# Antibody replacements against a DUF6922 protein

The target was a DUF6922 domain-containing protein from Chitinophagaceae.

Target sequence: MQGPNLHKRLFWEYDFDRIDWQKESVGIIGRVIERGTEQEWKELIRYYSEQKVISTLKNDIKFLPDYSINDVCHYFKLKPEELLCYIRKQSRPGHWDL

Starting Fv, numbered sequentially along each chain: VH: QVQLQESGPGLVKPSETLSLTCTVSGGSISSPSYYWGWIRQPPGKGLEWIGSIYYDGRANYNPSLKSRVTISVDTSKNQFSLKMNSMTAADTAVYYCARHVYMRESLPRPRYYFFFDYWGQGTLVTVSS VL: QSALTQPPSVSGAPGQRVAISCTGSSATINEGLAVHWYQQLPRTAPKLLIYGGDKRPSGVPDRFSGSQSGTSASLVITGLQPEDEADYFCQSFDEDSLSLVFGTGTKVTVL

Backbone model:
């Protein structure tokens, strides 16, 4: 099955030709949201649908950097409290993944 | 603060395998924000990236070394390791482990940063018969 | 073979300005990729000096500055001091080989 048109640099530590774009969708969505350009976000949405991308952000992605959370909330018109990764950060007593 | 320390033999015979370990303290190797890298420097020469590993075990390697290098991570020991096969005199170098940072600037014009913020002290590995 | 070229050496008297170039290609230095710099004092590990093209980590004096434009980057040391005598390396990501690459290195000598 053909995958989305995404640059290999996003997955530079993966074996790119062996990515299962359906089975690994949570990881792929997280990687593109964290590291992709706005055009790559649009390709992600074209491939998985906006509903799947938002659902994955809300329910499955366990961490994003603060700048990615801000970008997600602006782009998709979401509140941070709707995102699993934000809720998880709020429950950490002063400890960060550096 | 985060500290990295290389350990392993300082002398390796030709054709044998180098095995080095880097122990990380003052921080977690399991962070999704970091890769963990090996870099070497032959005496009096420049720096050469060997490879980097993510905490999930995925790794990427310098193409010139890829056929004989394996990097692995042991999250339970907060360590990552280098194995390099078929050592020759040309592989004599100081071997460093380092924390490898990935980050980007915010949209709309992200710029990507791939750099090494903390380094071990280095360990000299001599390949000699 | 490095994809990033630096002059082998530069020198200056105390108080003077020296500049170190780092020349790459569109795959290694471009608007989407930041260049980083390391200082290596004699017999020590490299230390991060400049990241993100122009940013100084805590503890790095403001006499060190970086810039990048096109396919080149530059490290400038103003007010050169004896303790600045070291090797300096630029570093980037190569988008074609998906590899981290270091520059050839520059020895700074304080006269």
């Amino acid at each position: 099955m053909q995958g989305p048109n995404l640059h290999k640099r996003l997955f530079w530590e993966y074996d790119f030709d062996r990515i299962d774009w359906q089975k690994e969708s949570v990881g792929i969505i997280g990687r593109v949201i964290e590291r992709g350009t706005e055009q790559e976000w649009k390709e992600l949405i074209r491939y998985y649908s906006e509903q799947k991308v938002i659902s994955t952000l809300k329910n499955d992605i366990k961490f994003l950097p603060d700048y990615s959370i801000n970008d997600v909330c602006h782009y998709f018109k979401l509140k941070p409290e709707e995102l699993l990764c934000y809720i998880r950060k709020q429950s950490r007593p002063g400890h960060w993944d550096l | 603060q985060v500290q990295l320390q290389e350990s392993g033999p300082g002398l390796v015979k030709p054709s044998e395998t180098l095995s080095l370990t880097c122990t990380v303290s003052g921080g977690s190797i399991s962070s999704p924000s970091y890769y963990w890298g090996w870099i070497r420097q032959p005496p009096g020469k420049g720096l050469e990236w060997i490879g980097s590993i993510y905490y999930d075990g995925r790794a990427n390697y310098n193409p010139s070394l890829k056929s004989r290098v394996t990097i692995s991570v042991d999250t339970s020991k907060n360590q990552f390791s280098l194995k390099m096969n078929s050592m020759t005199a040309a592989d004599t170098a100081v071997y460093y482990c380092a924390r490898h940072v990935y980050m980007r600037e915010s949209l709309p014009r992200p710029r990507y940063y791939f750099f090494f913020d903390y380094w071990g002290q280095g360990t000299l590995v001599t390949v000699s018969s | 073979q490095s994809a990033l070229t630096q002059p082998p050496s530069v020198s200056g008297a105390p108080g003077q300005r020296v500049a170190i170039s780092c020349t790459g290609s569109s795959a290694t230095i471009n608007e989407g990729l930041a260049v980083h710099w390391y200082q290596q004092l004699p017999r020590t590990a490299p230390k991060l000096l400049i990241y993100g093209g122009d940013k100084r980590p805590s503890g790095v004096p403001d006499r060190f500055s970086g810039s990048q434009s096109g396919t080149s980057a530059s490290l400038v040391i103003t007010g050169l001091q004896p303790e600045d005598e070291a090797d300096y390396f630029c570093q980037s990501f190569d988008e074609d080989s998906l590899s981290l690459v270091f520059g050839t290195g520059t020895k700074v000598t304080v006269l």

All structures and outcomes were computational predictions, not laboratory measurements.

## Mutant 1

Heavy-chain p.Tyr35Phe altered a CDR-H1 ring that packed against and hydrogen-bonded to target Trp12, Glu13 and Arg35. Following this replacement, the target was predicted to be bound about as well as by the parent, which was retained. Phenylalanine lost the hydrogen bonds but still lay against Trp12 and Glu13, suggesting that the hydroxyl was dispensable.

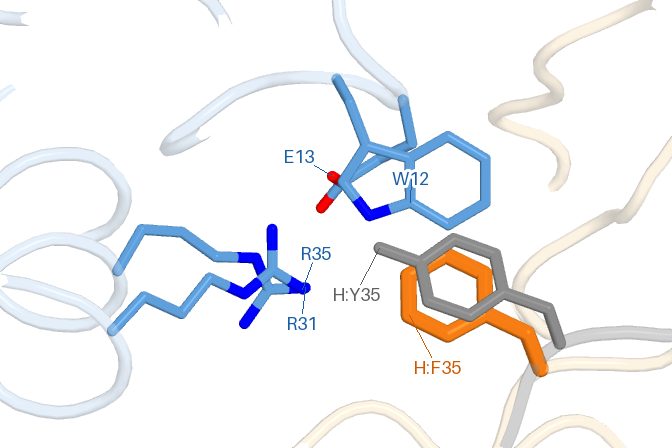
Heavy-chain p.Tyr35Phe near target Trp12, Glu13 and Arg35, with the old side chain gray, the new orange and target residues blue. The close-ups each come from a single predicted structure, whose polar contacts are dashed; a bond that most other predictions lack is treated as absent in the text.

## Mutant 2

Heavy-chain p.Tyr35Phe was paired with p.Phe114Arg in CDR-H3; both original rings touched target Trp12. The binder was now predicted to bind less readily, and the parent stayed. Arg114 still touched Trp12, but heavy-chain Tyr112 lost target Arg9. Since Phe35 alone was neutral, the likely cost was an uncompensated positive charge near Arg9.

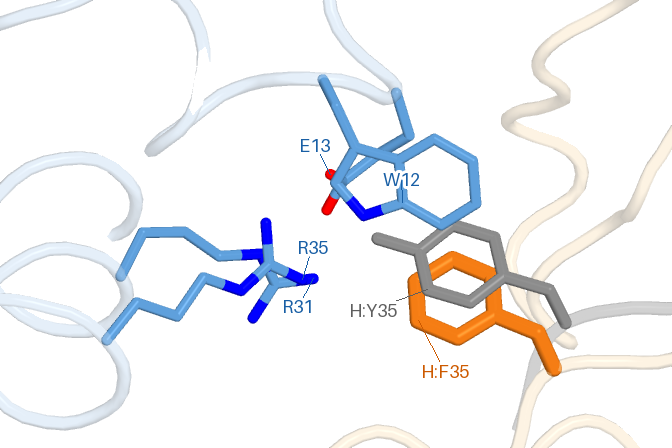
Heavy-chain p.Tyr35Phe near target Trp12, Glu13 and Arg35.

## Mutant 3

This mutant combined heavy-chain p.Pro32Ile, p.Tyr35Val, p.Tyr55Leu and p.Tyr102Gln. Pro32 had touched target Phe63, Tyr35 the Trp12 patch and Tyr102 target Arg35, while Tyr55 had no consistent partner. The set greatly underperformed the parent in prediction and was dropped. No reliable placement emerged, perhaps because three aromatic rings disappeared together.

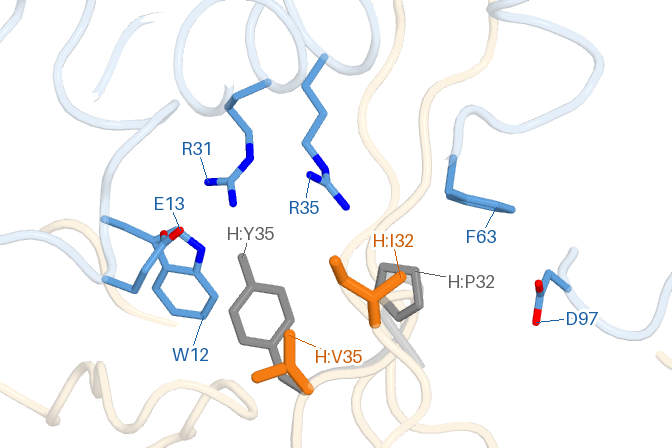
Heavy-chain p.Tyr35Val and p.Pro32Ile near target Trp12, Arg35 and Phe63.

## Mutant 4

Heavy-chain p.Phe114Trp and light-chain p.Phe93Val changed two rings resting against target Trp12. Afterwards, the target was expected to be bound about as well as by the parent, which stayed. Trp114 kept the contact, whereas Val93 only grazed Trp12. The larger ring may have compensated for the smaller side chain.

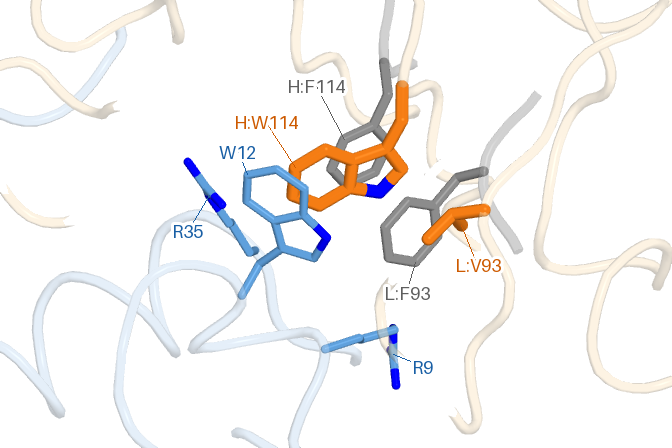
Heavy-chain p.Phe114Trp and light-chain p.Phe93Val near target Arg9 and Trp12.

## Mutant 5

Light-chain p.Phe93Tyr added a hydroxyl to the CDR-L3 ring against target Trp12. The binder was now predicted to bind far less readily and was discarded. Its pose was uncertain, but this lone change suggested that the site could not accommodate the extra length or polarity.

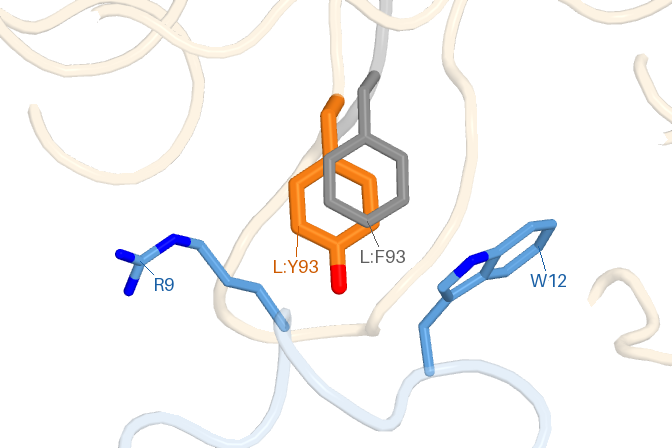
Light-chain p.Phe93Tyr near target Arg9 and Trp12.

## Mutant 6

Heavy-chain p.Ala59Met, p.Arg104Pro and p.Leu107Phe accompanied light-chain p.Phe93Trp. Arg104 had formed a salt bridge with target Asp71 and hydrogen bonds to Ile33, Glu34 and Tyr67. Leu107 had touched target Thr37, Trp41 and Asp71, Phe93 had touched Trp12, and Ala59 had grazed Glu13.

The set's predicted standing was far below the parent's, and it was dropped. No dependable pose remained. Proline lacks arginine's charge and hydrogen-bond donors, a plausible cause, though any of the four could have contributed.

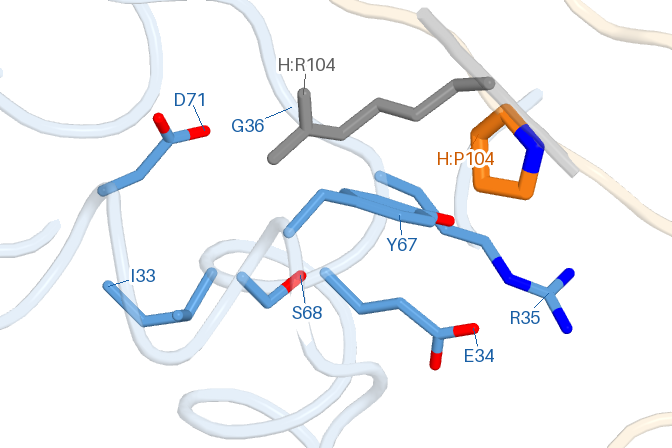
Heavy-chain p.Arg104Pro, overlaid on the parent's pose, near target Ile33, Glu34, Tyr67 and Asp71.

## Mutant 7

Heavy-chain p.Ser31Gly, p.Tyr34His and p.Ala59Leu joined light-chain p.Glu95Pro. Ser31 and Tyr34 lacked stable contacts, while Ala59 and Glu95 brushed target Glu13 and Arg9, respectively. Following these replacements, the target was predicted to be bound worse than by the parent, which stayed. The pose was unresolved, and such sparse contacts did not explain the loss; glycine or proline may have disturbed the loops.

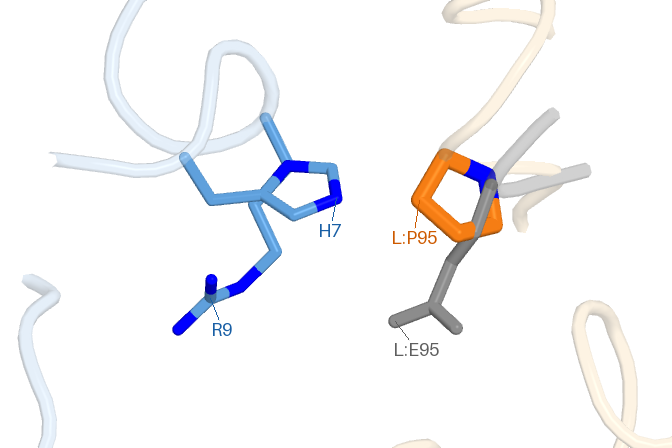
Light-chain p.Glu95Pro near target His7 and Arg9.

## Mutant 8

Heavy-chain p.Tyr112Glu replaced a CDR-H3 residue that packed against and hydrogen-bonded to target Arg9 and Arg35. The binder was now predicted to bind far more readily and became the parent. Glu112 formed a salt bridge with Arg9, while heavy-chain Arg104 and Leu107 gained hydrogen bonds to target Gly36 and Asp71, respectively. A carboxylate apparently suited this basic patch better than a neutral ring.

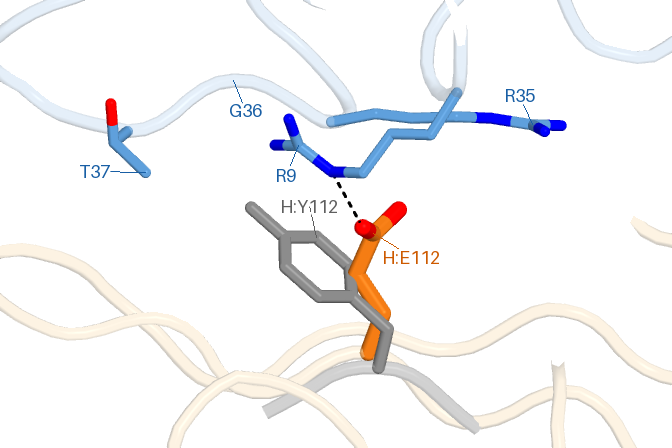
Heavy-chain p.Tyr112Glu near target Arg9 and Arg35.

## Mutant 9

Heavy-chain p.Tyr34Phe and p.Phe114Arg changed residues that grazed target Asp97 and packed against Trp12, respectively. The pair outperformed the parent in prediction and was carried forward. Phe34 had no regular partner, while Arg114 hydrogen-bonded to the backbone of target Arg9 despite their like charges. Heavy-chain Glu112, absent from mutant 2, may have offset that repulsion, although neither replacement was tested alone.

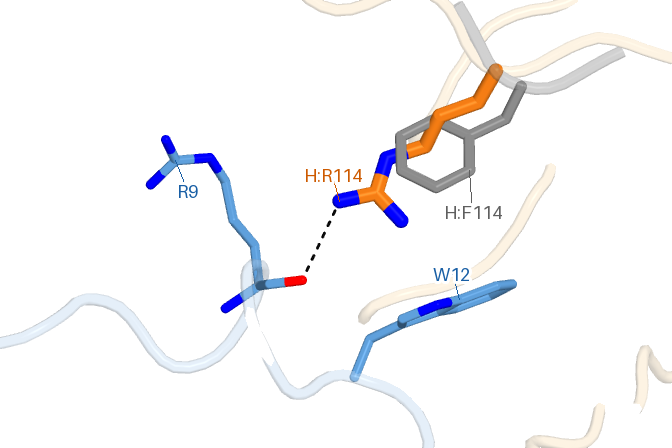
Heavy-chain p.Phe114Arg near target Arg9 and Trp12.

## Mutant 10

Heavy-chain p.Ser33Glu, p.Tyr35Asn and p.Leu107Tyr came with light-chain p.Phe93Met. Ser33 had skimmed target Phe63, Tyr35 and Phe93 had flanked Trp12, and Leu107 had touched Thr37, Glu38, Trp41 and Asp71. Afterwards, the target was expected to be bound far worse than by the parent, which stayed.

The pose shifted: Asn35 and Met93 hardly reached Trp12, and Tyr107 lost its contacts. A new salt bridge from Glu33 to target Arg92 apparently could not repay the lost packing.

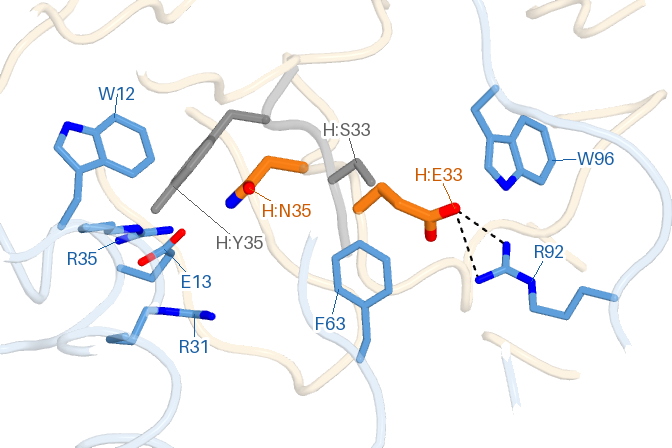
Heavy-chain p.Tyr35Asn and p.Ser33Glu near target Trp12, Phe63 and Arg92.

## Mutant 11

Heavy-chain p.Phe34Tyr, p.Tyr35Phe and p.Pro108Leu joined light-chain p.Glu95Ile. Phe34 had no consistent contact, Tyr35 hydrogen-bonded to target Trp12, Glu13, Arg31 and Arg35, Pro108 brushed Glu38, and Glu95 brushed His7 and Arg9. The binder was now predicted to bind more readily and became the parent.

The restored Tyr34 packed against target Leu98, Ile95 against His7 and Arg9, and Phe35 against Trp12 and Glu13; Leu108 made no lasting contact. Added peripheral packing may have helped, but no replacement could be credited individually.

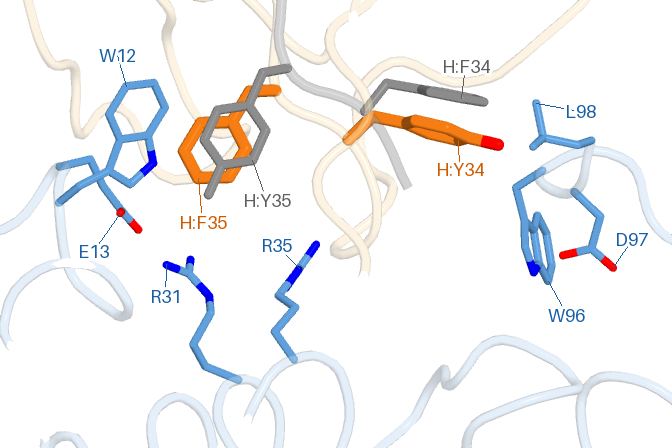
Heavy-chain p.Tyr35Phe and p.Phe34Tyr near target Trp12, Glu13 and Leu98.

## Mutant 12

Heavy-chain p.Ser28Gly changed a CDR-H1 residue without a stable target contact. Its predicted standing roughly matched the parent's, and it was not adopted. Glycine found no partner either, consistent with a position outside the interface.

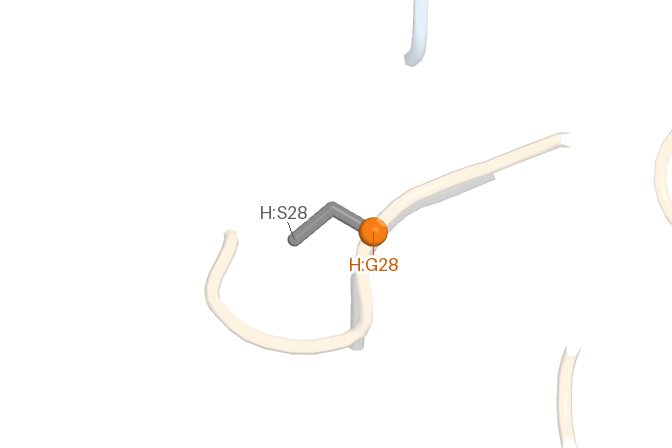
Heavy-chain p.Ser28Gly, with no target residue close enough to draw.

## Mutant 13

Heavy-chain p.Pro32Glu and p.Tyr102Glu replaced residues that packed against target Phe63 and Arg35, respectively, and whose backbones both hydrogen-bonded to Arg35. Following these replacements, the target was predicted to be bound far worse than by the parent, which stayed.

Glu32 still touched Phe63, and Glu102 gained a salt bridge to Arg35 and a hydrogen bond to Trp12. However, the backbone bonds to Arg35 from heavy-chain positions 32, 33 and 102 vanished. That loss, or the cost of burying charge, may have outweighed the gains.

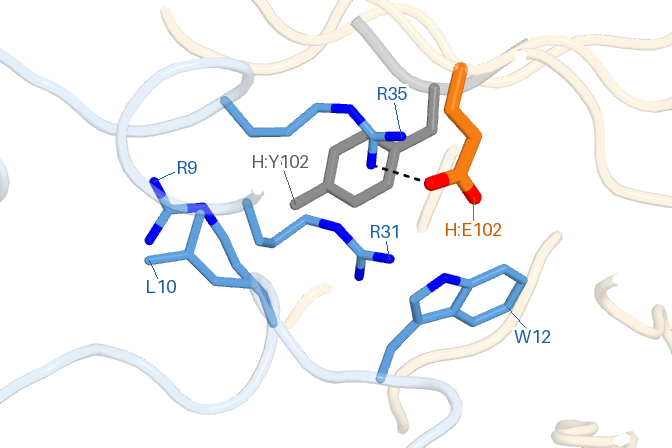
Heavy-chain p.Tyr102Glu near target Trp12, Arg31 and Arg35.

## Mutant 14

Heavy-chain p.Phe35Met, p.Arg104Asn and p.Arg114Leu accompanied light-chain p.Phe93Lys. Both phenylalanines had touched target Trp12, Arg104 had engaged Asp71 and nearby backbone, and Arg114 had bonded to Arg9. The binder was now predicted to bind far less readily and was discarded. It could not be placed reliably, probably because several anchors went at once.

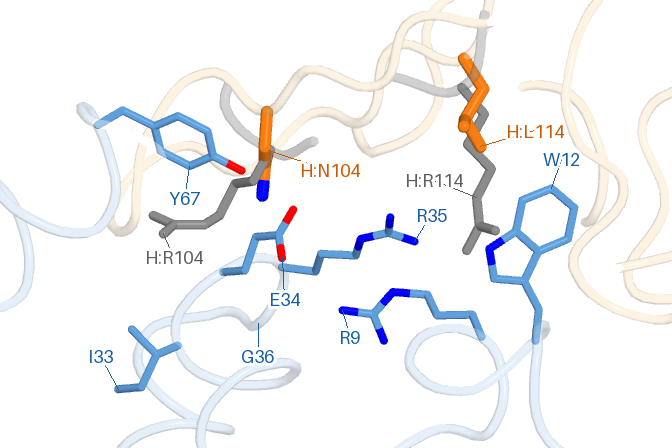
Heavy-chain p.Arg104Asn and p.Arg114Leu near target Arg9, Ile33, Gly36 and Tyr67.

## Mutant 15

This mutant combined heavy-chain p.Ser31Ile, p.Phe35Glu, p.Arg58Leu and p.Pro110Ser. Ser31 had grazed target Phe63 and Trp96, Phe35 had touched Trp12 and Glu13, Arg58 had formed a salt bridge with Glu24, and Pro110 had touched Thr37. The set underperformed the parent in prediction and was dropped.

Ile31 reached target Leu98, Ser110 kept Thr37, and Glu35 traded Trp12 packing for a salt bridge with Arg35. Leu58 kept arginine's packing against Glu13 and Tyr14 but lost Glu24. Losing either the ring or the Glu24 pairing could have explained the decline.

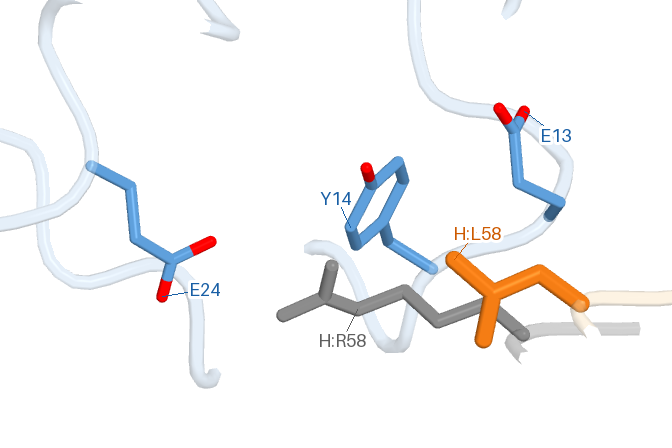
Heavy-chain p.Arg58Leu near target Glu13, Tyr14 and Glu24.

## Mutant 16

Heavy-chain p.Ser31Thr enlarged a residue that only brushed target Phe63 and Trp96. Afterwards, the target was expected to be bound about as well as by the parent, which stayed. Threonine made no persistent contact, suggesting that serine had contributed little.

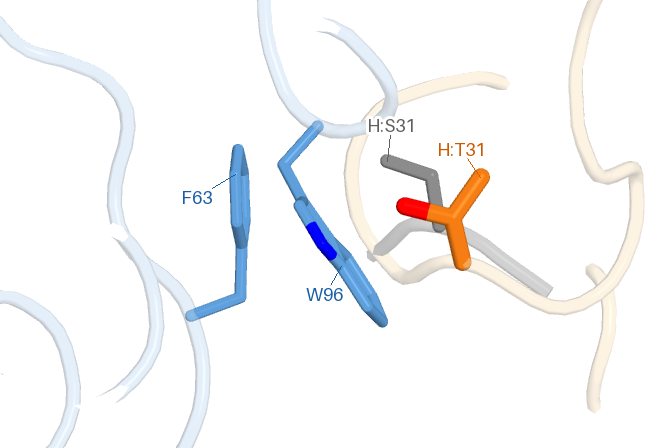
Heavy-chain p.Ser31Thr near target Phe63 and Trp96.

## Final design and target preferences

Mutant 11 was best overall, with a confidently modelled interface and far better predicted binding than the start. It carried heavy-chain p.Tyr35Phe, p.Pro108Leu, p.Tyr112Glu and p.Phe114Arg, plus light-chain p.Glu95Ile.

Final sequence: VH: QVQLQESGPGLVKPSETLSLTCTVSGGSISSPSYFWGWIRQPPGKGLEWIGSIYYDGRANYNPSLKSRVTISVDTSKNQFSLKMNSMTAADTAVYYCARHVYMRESLLRPREYRFFDYWGQGTLVTVSS VL: QSALTQPPSVSGAPGQRVAISCTGSSATINEGLAVHWYQQLPRTAPKLLIYGGDKRPSGVPDRFSGSQSGTSASLVITGLQPEDEADYFCQSFDIDSLSLVFGTGTKVTVL

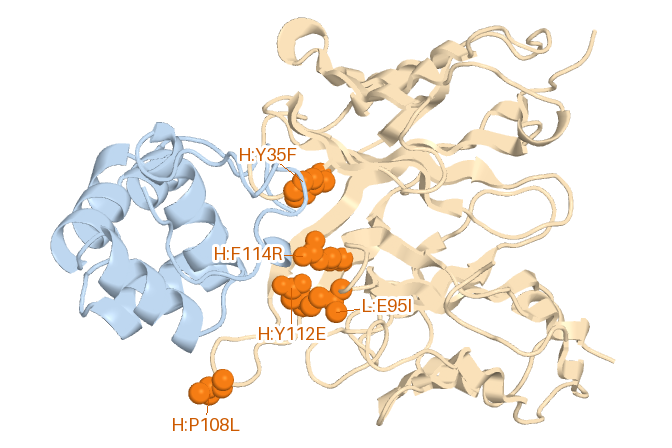
The final complex, with the target pale blue, the binder pale orange and side chains differing from the start as orange spheres.

The predictions favored an acidic partner for target Arg9: heavy-chain Glu112 gave the only isolated gain, and Arg114 appeared in an improved design only alongside it. They also favored aromatic packing around target Trp12, with phenylalanine or tyrosine at heavy-chain 35 and phenylalanine at light-chain 93.

On evidence from combined replacements only, they favored keeping heavy-chain Arg104 for target Asp71, Arg58 for Glu24, Leu107 against Trp41, and Pro32 and Tyr102 at Arg35. Heavy-chain Tyr34 and light-chain Ile95 offered peripheral packing, while heavy-chain 28 and 31 each tolerated a small change. The predictions argued against tyrosine at light-chain 93, and against salt bridges to target Arg35 that came at the expense of ring packing or backbone hydrogen bonds.